# Designing a minibinder for a uracil-DNA glycosylase-like protein

The target is a uracil-DNA glycosylase-like domain-containing protein from the Bacteroidota/Chlorobiota group.

Target sequence: MDTKLRLKYGYPLDCNKCDNLNGKPKNISRIDPFHKNGTGLKLLLIGQDPTIFEEPERVNTVLMLKETKGKNGQLRKWLEKELIGTENFDKIEIYATNSVKCQFEKPPTLSNEGPLKFLKPKFEFCKFYLINEIENYKPDIVLTLGETAHKLFSKEIEVMNGKLIGEMKKDFSGNFVKAKIGNVGFYYSPCLHIKTFRVAETYGKQVFDFKKGLNEKLKKPVT

Starting binder: MPLSEMTRAQLRRYLGDLLFDFFEEAGFLVDVPEEEEDEFFDAFNGGGYSPREASRIMSRFLRALIRRKREHRRINRQLRAMLDVAEAMGRARG

Predicted starting complex, target first:
């Protein structure tokens, strides 16, 4: 557990707020946020939750972003080489967290009610850690990964310029909205999960427009 | 509209919509060999396979997932719907 990093950004050290809710939470103490220093813009990535199908103990950092090799390094390689590019990865500051910090016995995606209904009651407690993280980190750009993270997060932000419907198919467009939580303003867009980007035949234009819009935001001039 | 009445282009679009929904909700967590996943997406995106070969590759991948997720009825239903479309693409005209 990286106690200094957790305290710096308001990521929880421990928690018991969901103990009486459906689906037993576990392993919050093992899973650290990811942070990479940089001299440029501050990017925040918000995943859904850290629960995976197999070998849950291999998840020790949000989105496994410290892993660089093999199947465990898939998201790191994709972020660095495909989503934002190696030059941007090396230059910008990155913080990554999840909407819900705990692992559960079974992935929320496998619940009978689906991930949104399963996670929403947990997020009513866990969202305050996310708000603290945003207040302490002060991101320039925020991306949620996937439909569920988008639906949870979009209800907690105030949109200052632009419009969000709260549906990935409508909001994933390359048009970043100006949003805020408390006194912290940032540009926001939802982002697809890594595998969904591969459905190019159906959504290729949205993917192209998103990558173009993201790259434009990351190239913000230093003036 | 029944799948037997759809063109190959219509079926691919419909499968793409089903894949989008699946991967955004559940499929991003599916842990399969990278080579099998790459071959699936190559077949889906038209990467040098005949329609019959592409259908066979996609169907094999989806059947393997159905077997791995047979205890998860909601997800299994999504996978079976996708399998039906993948199989229909091998028979479709155009």

All structures and binding outcomes here are computer predictions, not measurements.

## The end of helix 1 and its surroundings

Q: What happens when the binder's Ala26 to Asp, Leu29 to Ala and His72 to Ser are combined?

A: Predicted affinity is essentially unchanged, so the starting design remains the running best. Asp26 gains a hydrogen bond to target Thr109, while the smaller residues at 29 and 72 give up most of their packing against target Phe53, Thr109 and Leu110. Gain and loss may cancel.

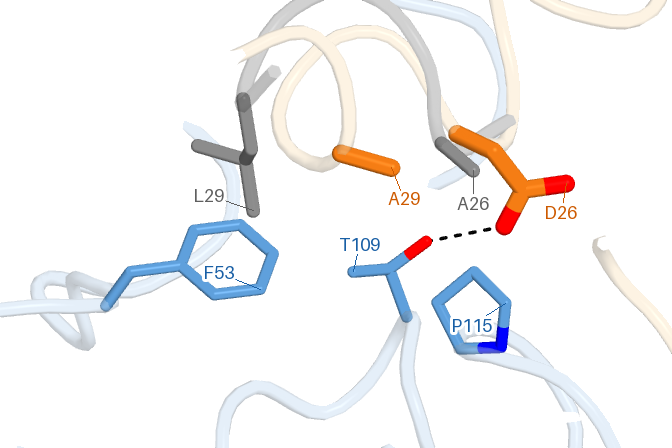
Leu29 to Ala and Ala26 to Asp near target Phe53, Thr109 and Pro115, with the old binder overlaid on the new pose, old side chains gray, new ones orange and target residues blue. Dashes in these pictures mark polar contacts in a single prediction; only those that persist from model to model count as bonds in the text.

Q: How does a candidate with Glu24 to Lys and Leu29 to Val fare?

A: Its predicted affinity decreases. The binder's Glu24 rests against target Leu192 and Thr196, hydrogen-bonding to Thr196 and the backbone of Glu147 and His193. Lysine trades this network for a salt bridge and packing with Glu147, apparently a poor exchange. Val29 still packs against the target, though it may contribute too.

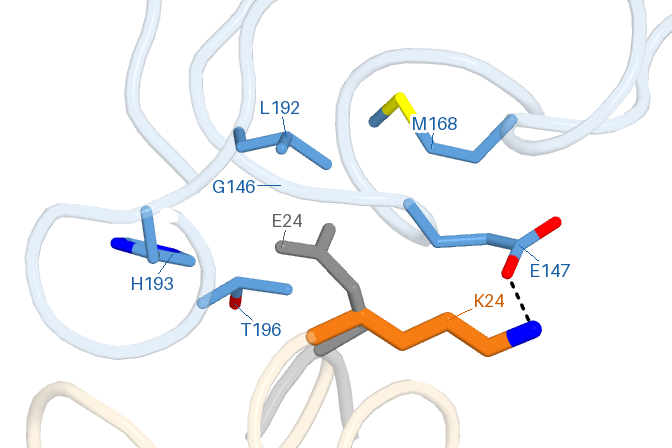
Glu24 to Lys among target Glu147, Leu192, His193 and Thr196.

Q: What follows from Phe28 to Leu with Phe41 to Gln?

A: Predicted affinity decreases sharply. The binder's Phe28 lies against target His193, whereas leucine contacts Leu75, Ile194 and Lys195 instead. Gln41 still meets target Arg198, but without an aromatic face to lay along it. Either loss could matter.

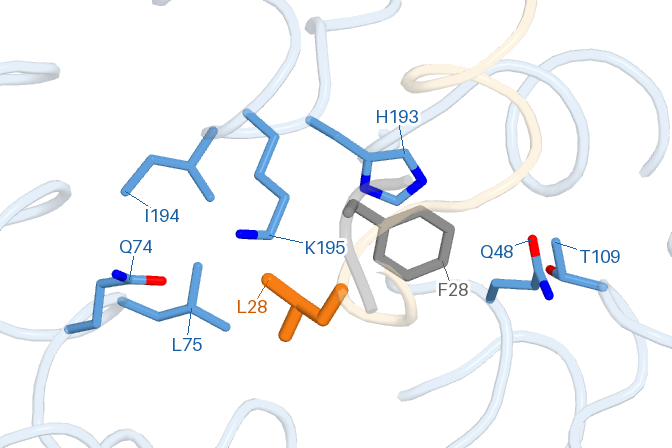
Phe28 to Leu near target Leu75, His193, Ile194 and Lys195.

Q: And His72 to Asn with Arg74 to Glu?

A: There is a large decrease in predicted affinity. Asn72 exchanges packing on target Leu110 for a hydrogen bond to the Ser111 backbone. The binder's Arg74 hydrogen-bonds to the backbone of target Thr109 and Ser111, while glutamate finds no lasting partner. It cannot donate to backbone carbonyls as arginine can, a plausible cause of the drop.

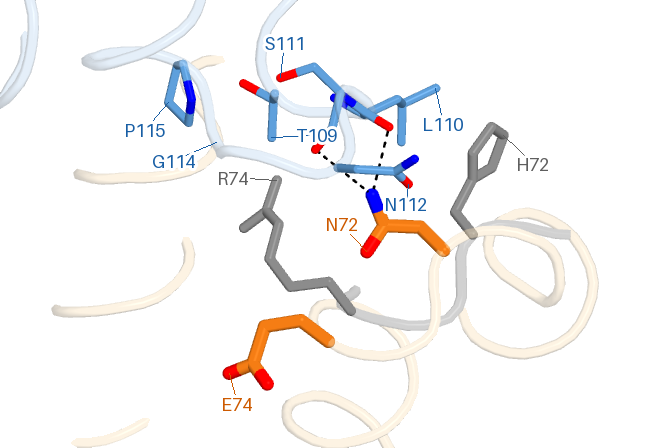
Arg74 to Glu and His72 to Asn beside target Thr109, Leu110 and Ser111.

## Helix 1 around target His193 and Thr196

Q: What do Phe20 to Tyr, Glu24 to Val and Glu37 to Asp do together?

A: They decrease predicted affinity steeply. Tyr20 keeps most of the phenylalanine's packing but loses target Met168. Val24 touches target Glu147 and has no polar group to maintain the bonds to His193 and Thr196. Asp37 preserves the salt bridges to target Lys195 and Arg198, so suspicion falls mainly on the other two mutations.

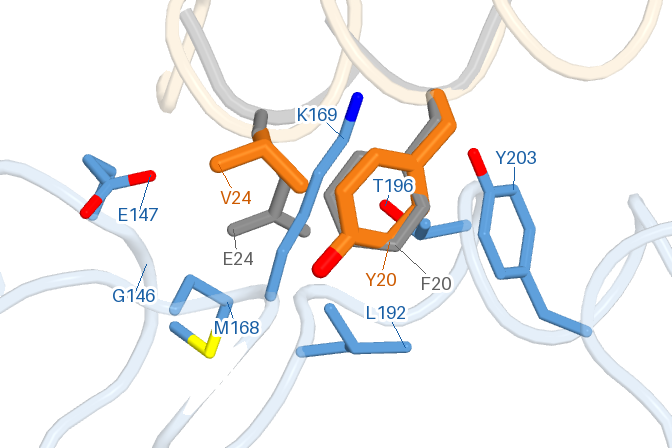
Phe20 to Tyr and Glu24 to Val near target Glu147, Met168, Leu192 and Thr196.

Q: What about Phe20 to Ile with Glu24 to Asp?

A: Predicted affinity decreases greatly. The binder's Phe20 nestles among target Met168, Lys169, Leu192, Thr196 and Tyr203, while isoleucine reaches only Thr196 and Val199. Asp24 loses the bond to target His193 and sits near the similarly charged Glu147. Poorer packing and repulsion may both contribute.

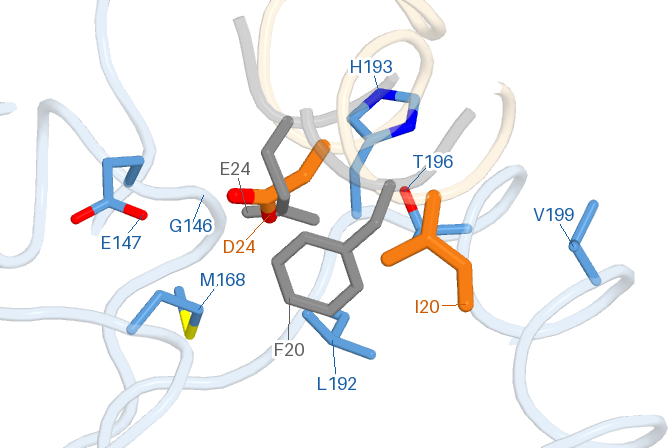
Glu24 to Asp and Phe20 to Ile near target Glu147, Leu192, Thr196 and Val199.

Q: Where does Gly27 to Asp with His72 to Leu lead?

A: It leads to a decrease in predicted affinity. The binder's Gly27 grazes target Lys195, and aspartate only brushes Thr109. Leu72 packs on target Leu110 as histidine does, while binder Leu29 loses target Thr109. Glycine may suit the turn at the helix end, but the contacts leave the cause unclear.

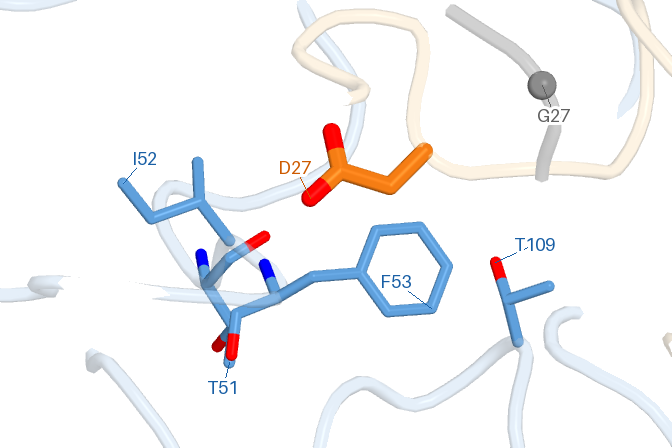
Gly27 to Asp near target Phe53 and Thr109, with the old binder overlaid on the new pose.

Q: What is the effect of Glu24 to Ala and Glu37 to Ala?

A: Predicted affinity decreases. Ala24 bonds to target Glu147 and Thr196 through its own backbone, but the link to His193 disappears. Ala37 forfeits the salt bridges to target Lys195 and Arg198. The cost probably comes from one or both sets of lost polar contacts.

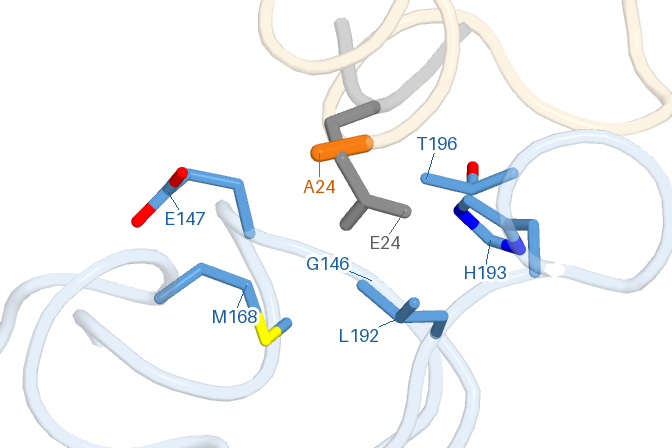
Glu24 to Ala among target Glu147, Leu192, His193 and Thr196.

Q: How does Arg13 to Gln with Phe28 to Asp compare?

A: Predicted affinity increases, and this candidate becomes the running best, carrying both mutations forward. Binder position 13 only skims target Thr202 either way. Asp28 replaces ring packing on target His193 with hydrogen bonds from both its backbone and its side chain. That polar pairing is the likelier source of the gain, and leucine could not offer it.

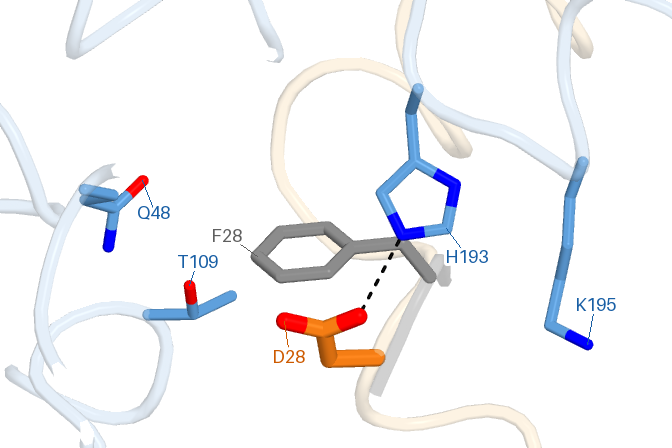
Phe28 to Asp beside target His193, with Gln48 and Lys195 nearby.

## Helices 1 and 2 and the loop before helix 4

Q: What comes of Leu19 to Glu, Phe41 to Lys and Ile75 to Val?

A: A large decrease in predicted affinity results. The binder's Leu19 covers hydrophobic target Val199, which glutamate hardly touches. Lys41 still lies against target Arg198, but brings a positive charge to a basic patch. Position 75 is marginal before and after, making the first two mutations the stronger suspects.

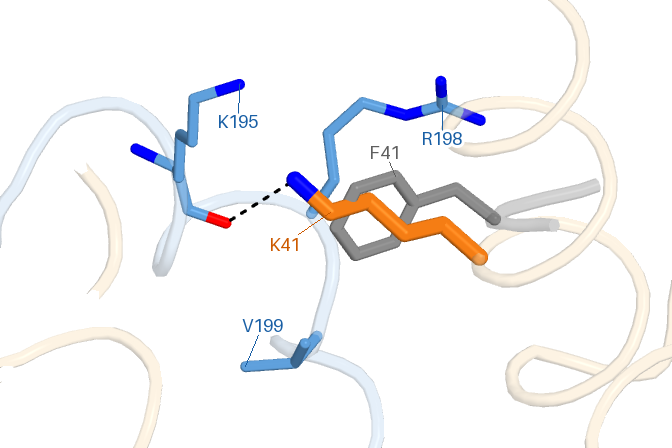
Phe41 to Lys near target Lys195, Arg198 and Val199.

Q: What happens with Glu24 to Asn and Glu71 to Asp?

A: Predicted affinity increases, so both mutations enter the running best. There, binder Glu24 had been sitting close to the negative charge of target Glu147. Neutral Asn24 removes that repulsion while still hydrogen-bonding to target Thr196 and the backbone of Glu147 and His193. Position 71 has no stable target contact, so asparagine probably explains the gain.

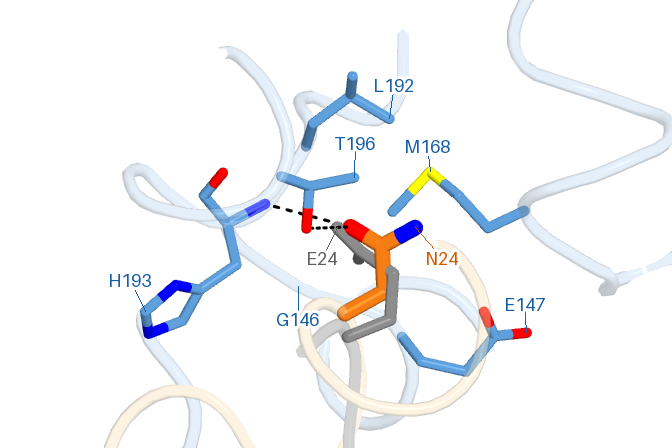
Glu24 to Asn among target Glu147, Met168, His193 and Thr196.

Q: How do Gln13 to Arg, Leu62 to Phe and His72 to Asn perform?

A: With these, predicted affinity increases, and all three join the running best. Asn72 keeps the packing on target Leu110 and adds a hydrogen bond to its backbone. Neither the restored Arg13 nor Phe62 holds a target contact, though indirect effects are possible. Asn72 also appeared in the candidate with Glu74, suggesting that the earlier drop came from losing the binder's Arg74.

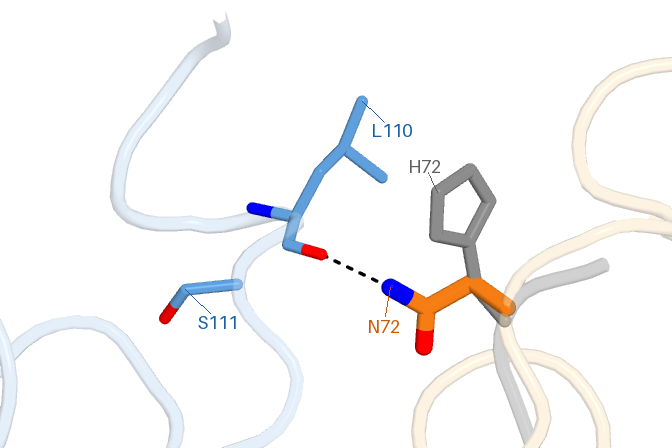
His72 to Asn beside target Leu110 and Ser111.

Q: What do Phe23 to Val and Asp28 to Ser bring?

A: Predicted affinity decreases markedly. Val23 keeps target Lys195 and Thr196 but no longer reaches Val199. Ser28 loses the hydrogen bonds to target His193, and binder Asn24 also lets go of that residue. The smaller side chains seem to loosen this whole region.

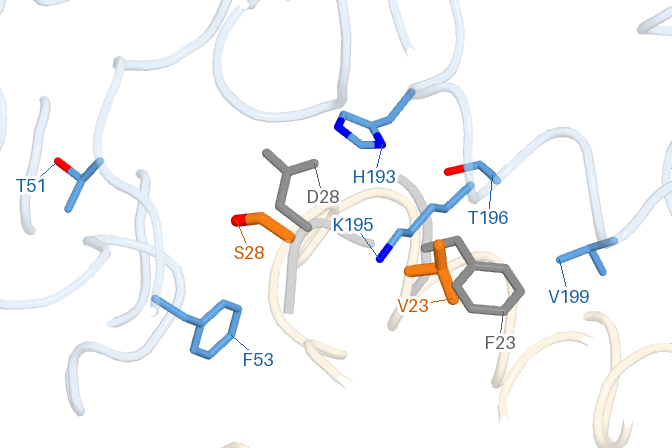
Phe23 to Val and Asp28 to Ser near target His193, Lys195, Thr196 and Val199.

## The flanks of the site, from target Phe53 to Arg198

Q: How does Leu29 to Asp with Phe41 to Leu turn out?

A: Predicted affinity decreases. Asp29 stays against target Thr109 and Leu110, placing a charge on a largely nonpolar surface. Leu41 keeps target Arg198 but loses Lys195, and binder Glu37 loses its salt bridge to Arg198. Either mutation could be responsible.

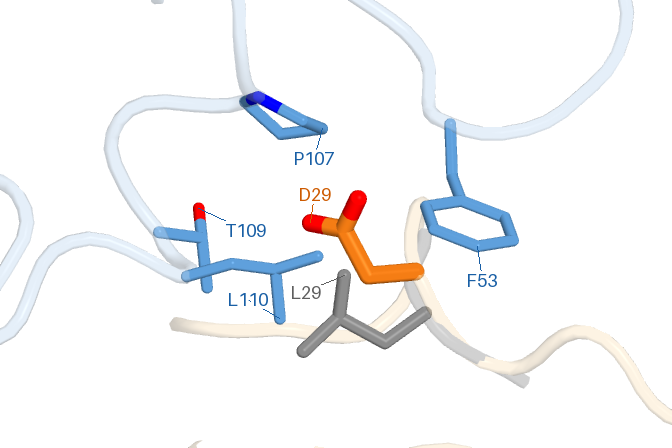
Leu29 to Asp near target Pro107, Thr109 and Leu110.

Q: What about Leu29 to His and Phe44 to Trp?

A: Predicted affinity holds about steady, and neither mutation is kept. His29 extends the packing to target Ile52 and Pro107, while Trp44 covers target Val199 as phenylalanine does. The binder also loses polar contacts with target Tyr203 and Arg198, perhaps offsetting the extra packing.

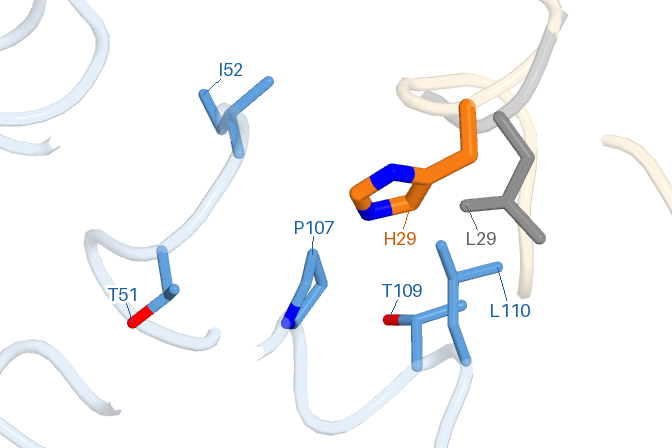
Leu29 to His among target Ile52, Pro107, Thr109 and Leu110.

Q: What is the result of Asp21 to Gly with Asp31 to Glu?

A: Predicted affinity decreases substantially. Gly21 removes the salt bridge to target Lys169 and may destabilize helix 1. The binder's Asp31 scarcely touches target Lys71, whereas the longer glutamate pairs with Arg58 but also approaches the negative Glu54. The new salt bridge apparently cannot compensate.

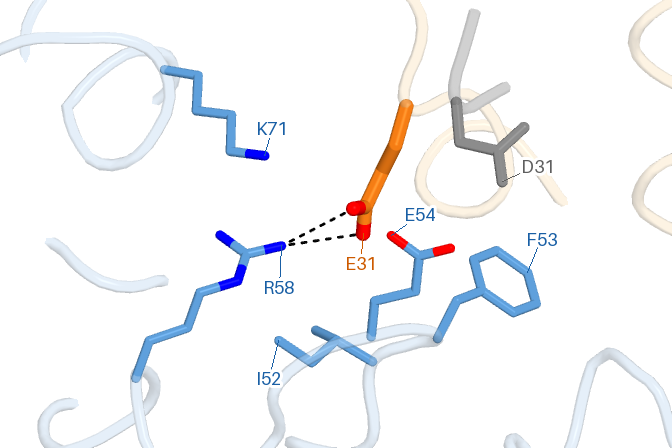
Asp31 to Glu near target Glu54, Arg58 and Lys71.

Q: How do Glu25 to Leu, Phe41 to Asn and Phe44 to Gln fare?

A: The decrease in predicted affinity is large. Leu25 retains the packing on target Pro115. Asn41 loses target Lys195, and Gln44 swaps packing on target Val199 for a bond to the Arg198 backbone. Binder salt bridges from Arg12 and Glu37 also break. Stripping these aromatic rings from helix 2 is the likeliest cause.

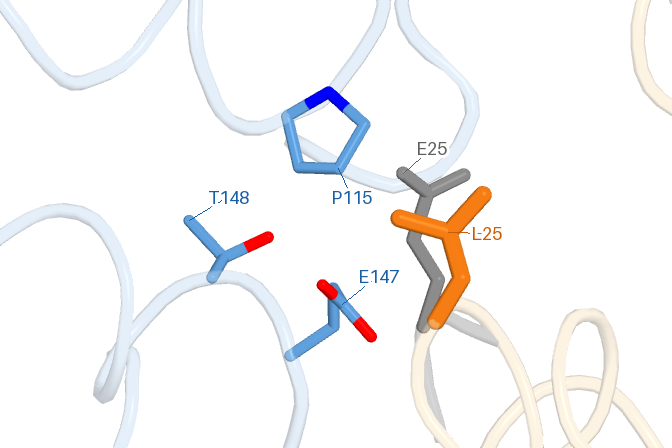
Glu25 to Leu near target Pro115, Glu147 and Thr148.

Q: What follows from Leu19 to Ile with Val30 to Asp?

A: Predicted affinity decreases strongly. Ile19 still packs on target Val199. The binder's Val30 rests on target Lys195, but aspartate instead bonds to the backbone of target Phe53 and Glu54 and pairs with Arg58. Meanwhile binder Phe23 loses target Thr196, and Asn24 loses Leu192 and His193. The new contacts may come at the expense of the central ones.

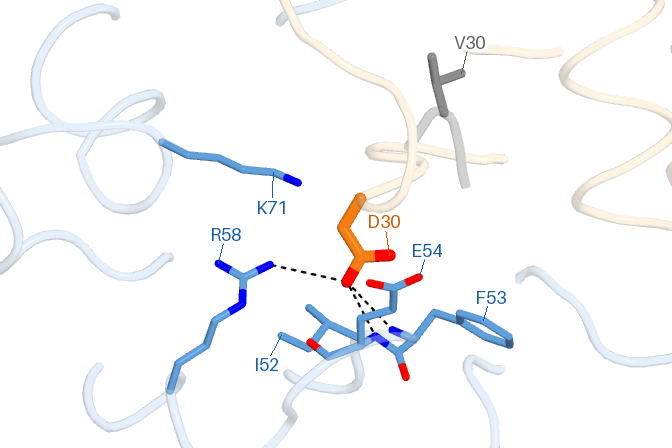
Val30 to Asp near target Phe53, Glu54 and Arg58, with the old binder overlaid on the new pose.

## The interface as a whole

The best design overall carries Glu24 to Asn, Phe28 to Asp, Leu62 to Phe, Glu71 to Asp and His72 to Asn. Its predicted affinity is far higher than the starting design's, and its interface is modelled with confidence.

Final binder: MPLSEMTRAQLRRYLGDLLFDFFNEAGDLVDVPEEEEDEFFDAFNGGGYSPREASRIMSRFFRALIRRKRDNRRINRQLRAMLDVAEAMGRARG

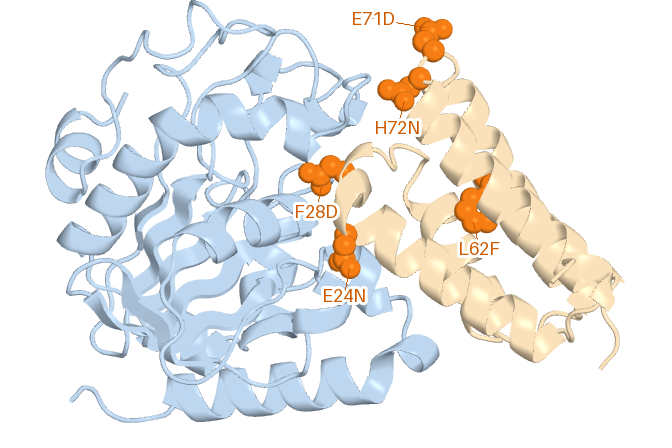
The final complex, with the target pale blue, the binder pale orange and side chains that differ from the start as orange spheres.

Since every candidate combines mutations, individual preferences are inferences. The predictions favor a hydrophobic centre, with binder Phe20 among target Met168, Leu192 and Tyr203, and binder Leu19, Phe23 and Phe44 covering target Val199. Binder Phe41 lies along target Lys195 and Arg198, and every candidate that replaces it has lower predicted affinity.

Within the polar part of the site, they favor a neutral amide at binder position 24 and aspartate at 28, both bonding to target His193. Binder Asn72 and Arg74 supply hydrogen bonds to the target backbone from Thr109 to Ser111. Complementary charges complete the interface: binder Asp21 meets target Lys169, binder Glu37 and Asp38 meet target Arg198, and binder Arg12 meets target Glu201. Position 29 appears tolerant of several uncharged residues.

The predictions argue against shrinking the central aromatic residues, putting charge against target Val199, replacing binder Arg74 with an acid, or reaching toward target Arg58 at the cost of existing contacts.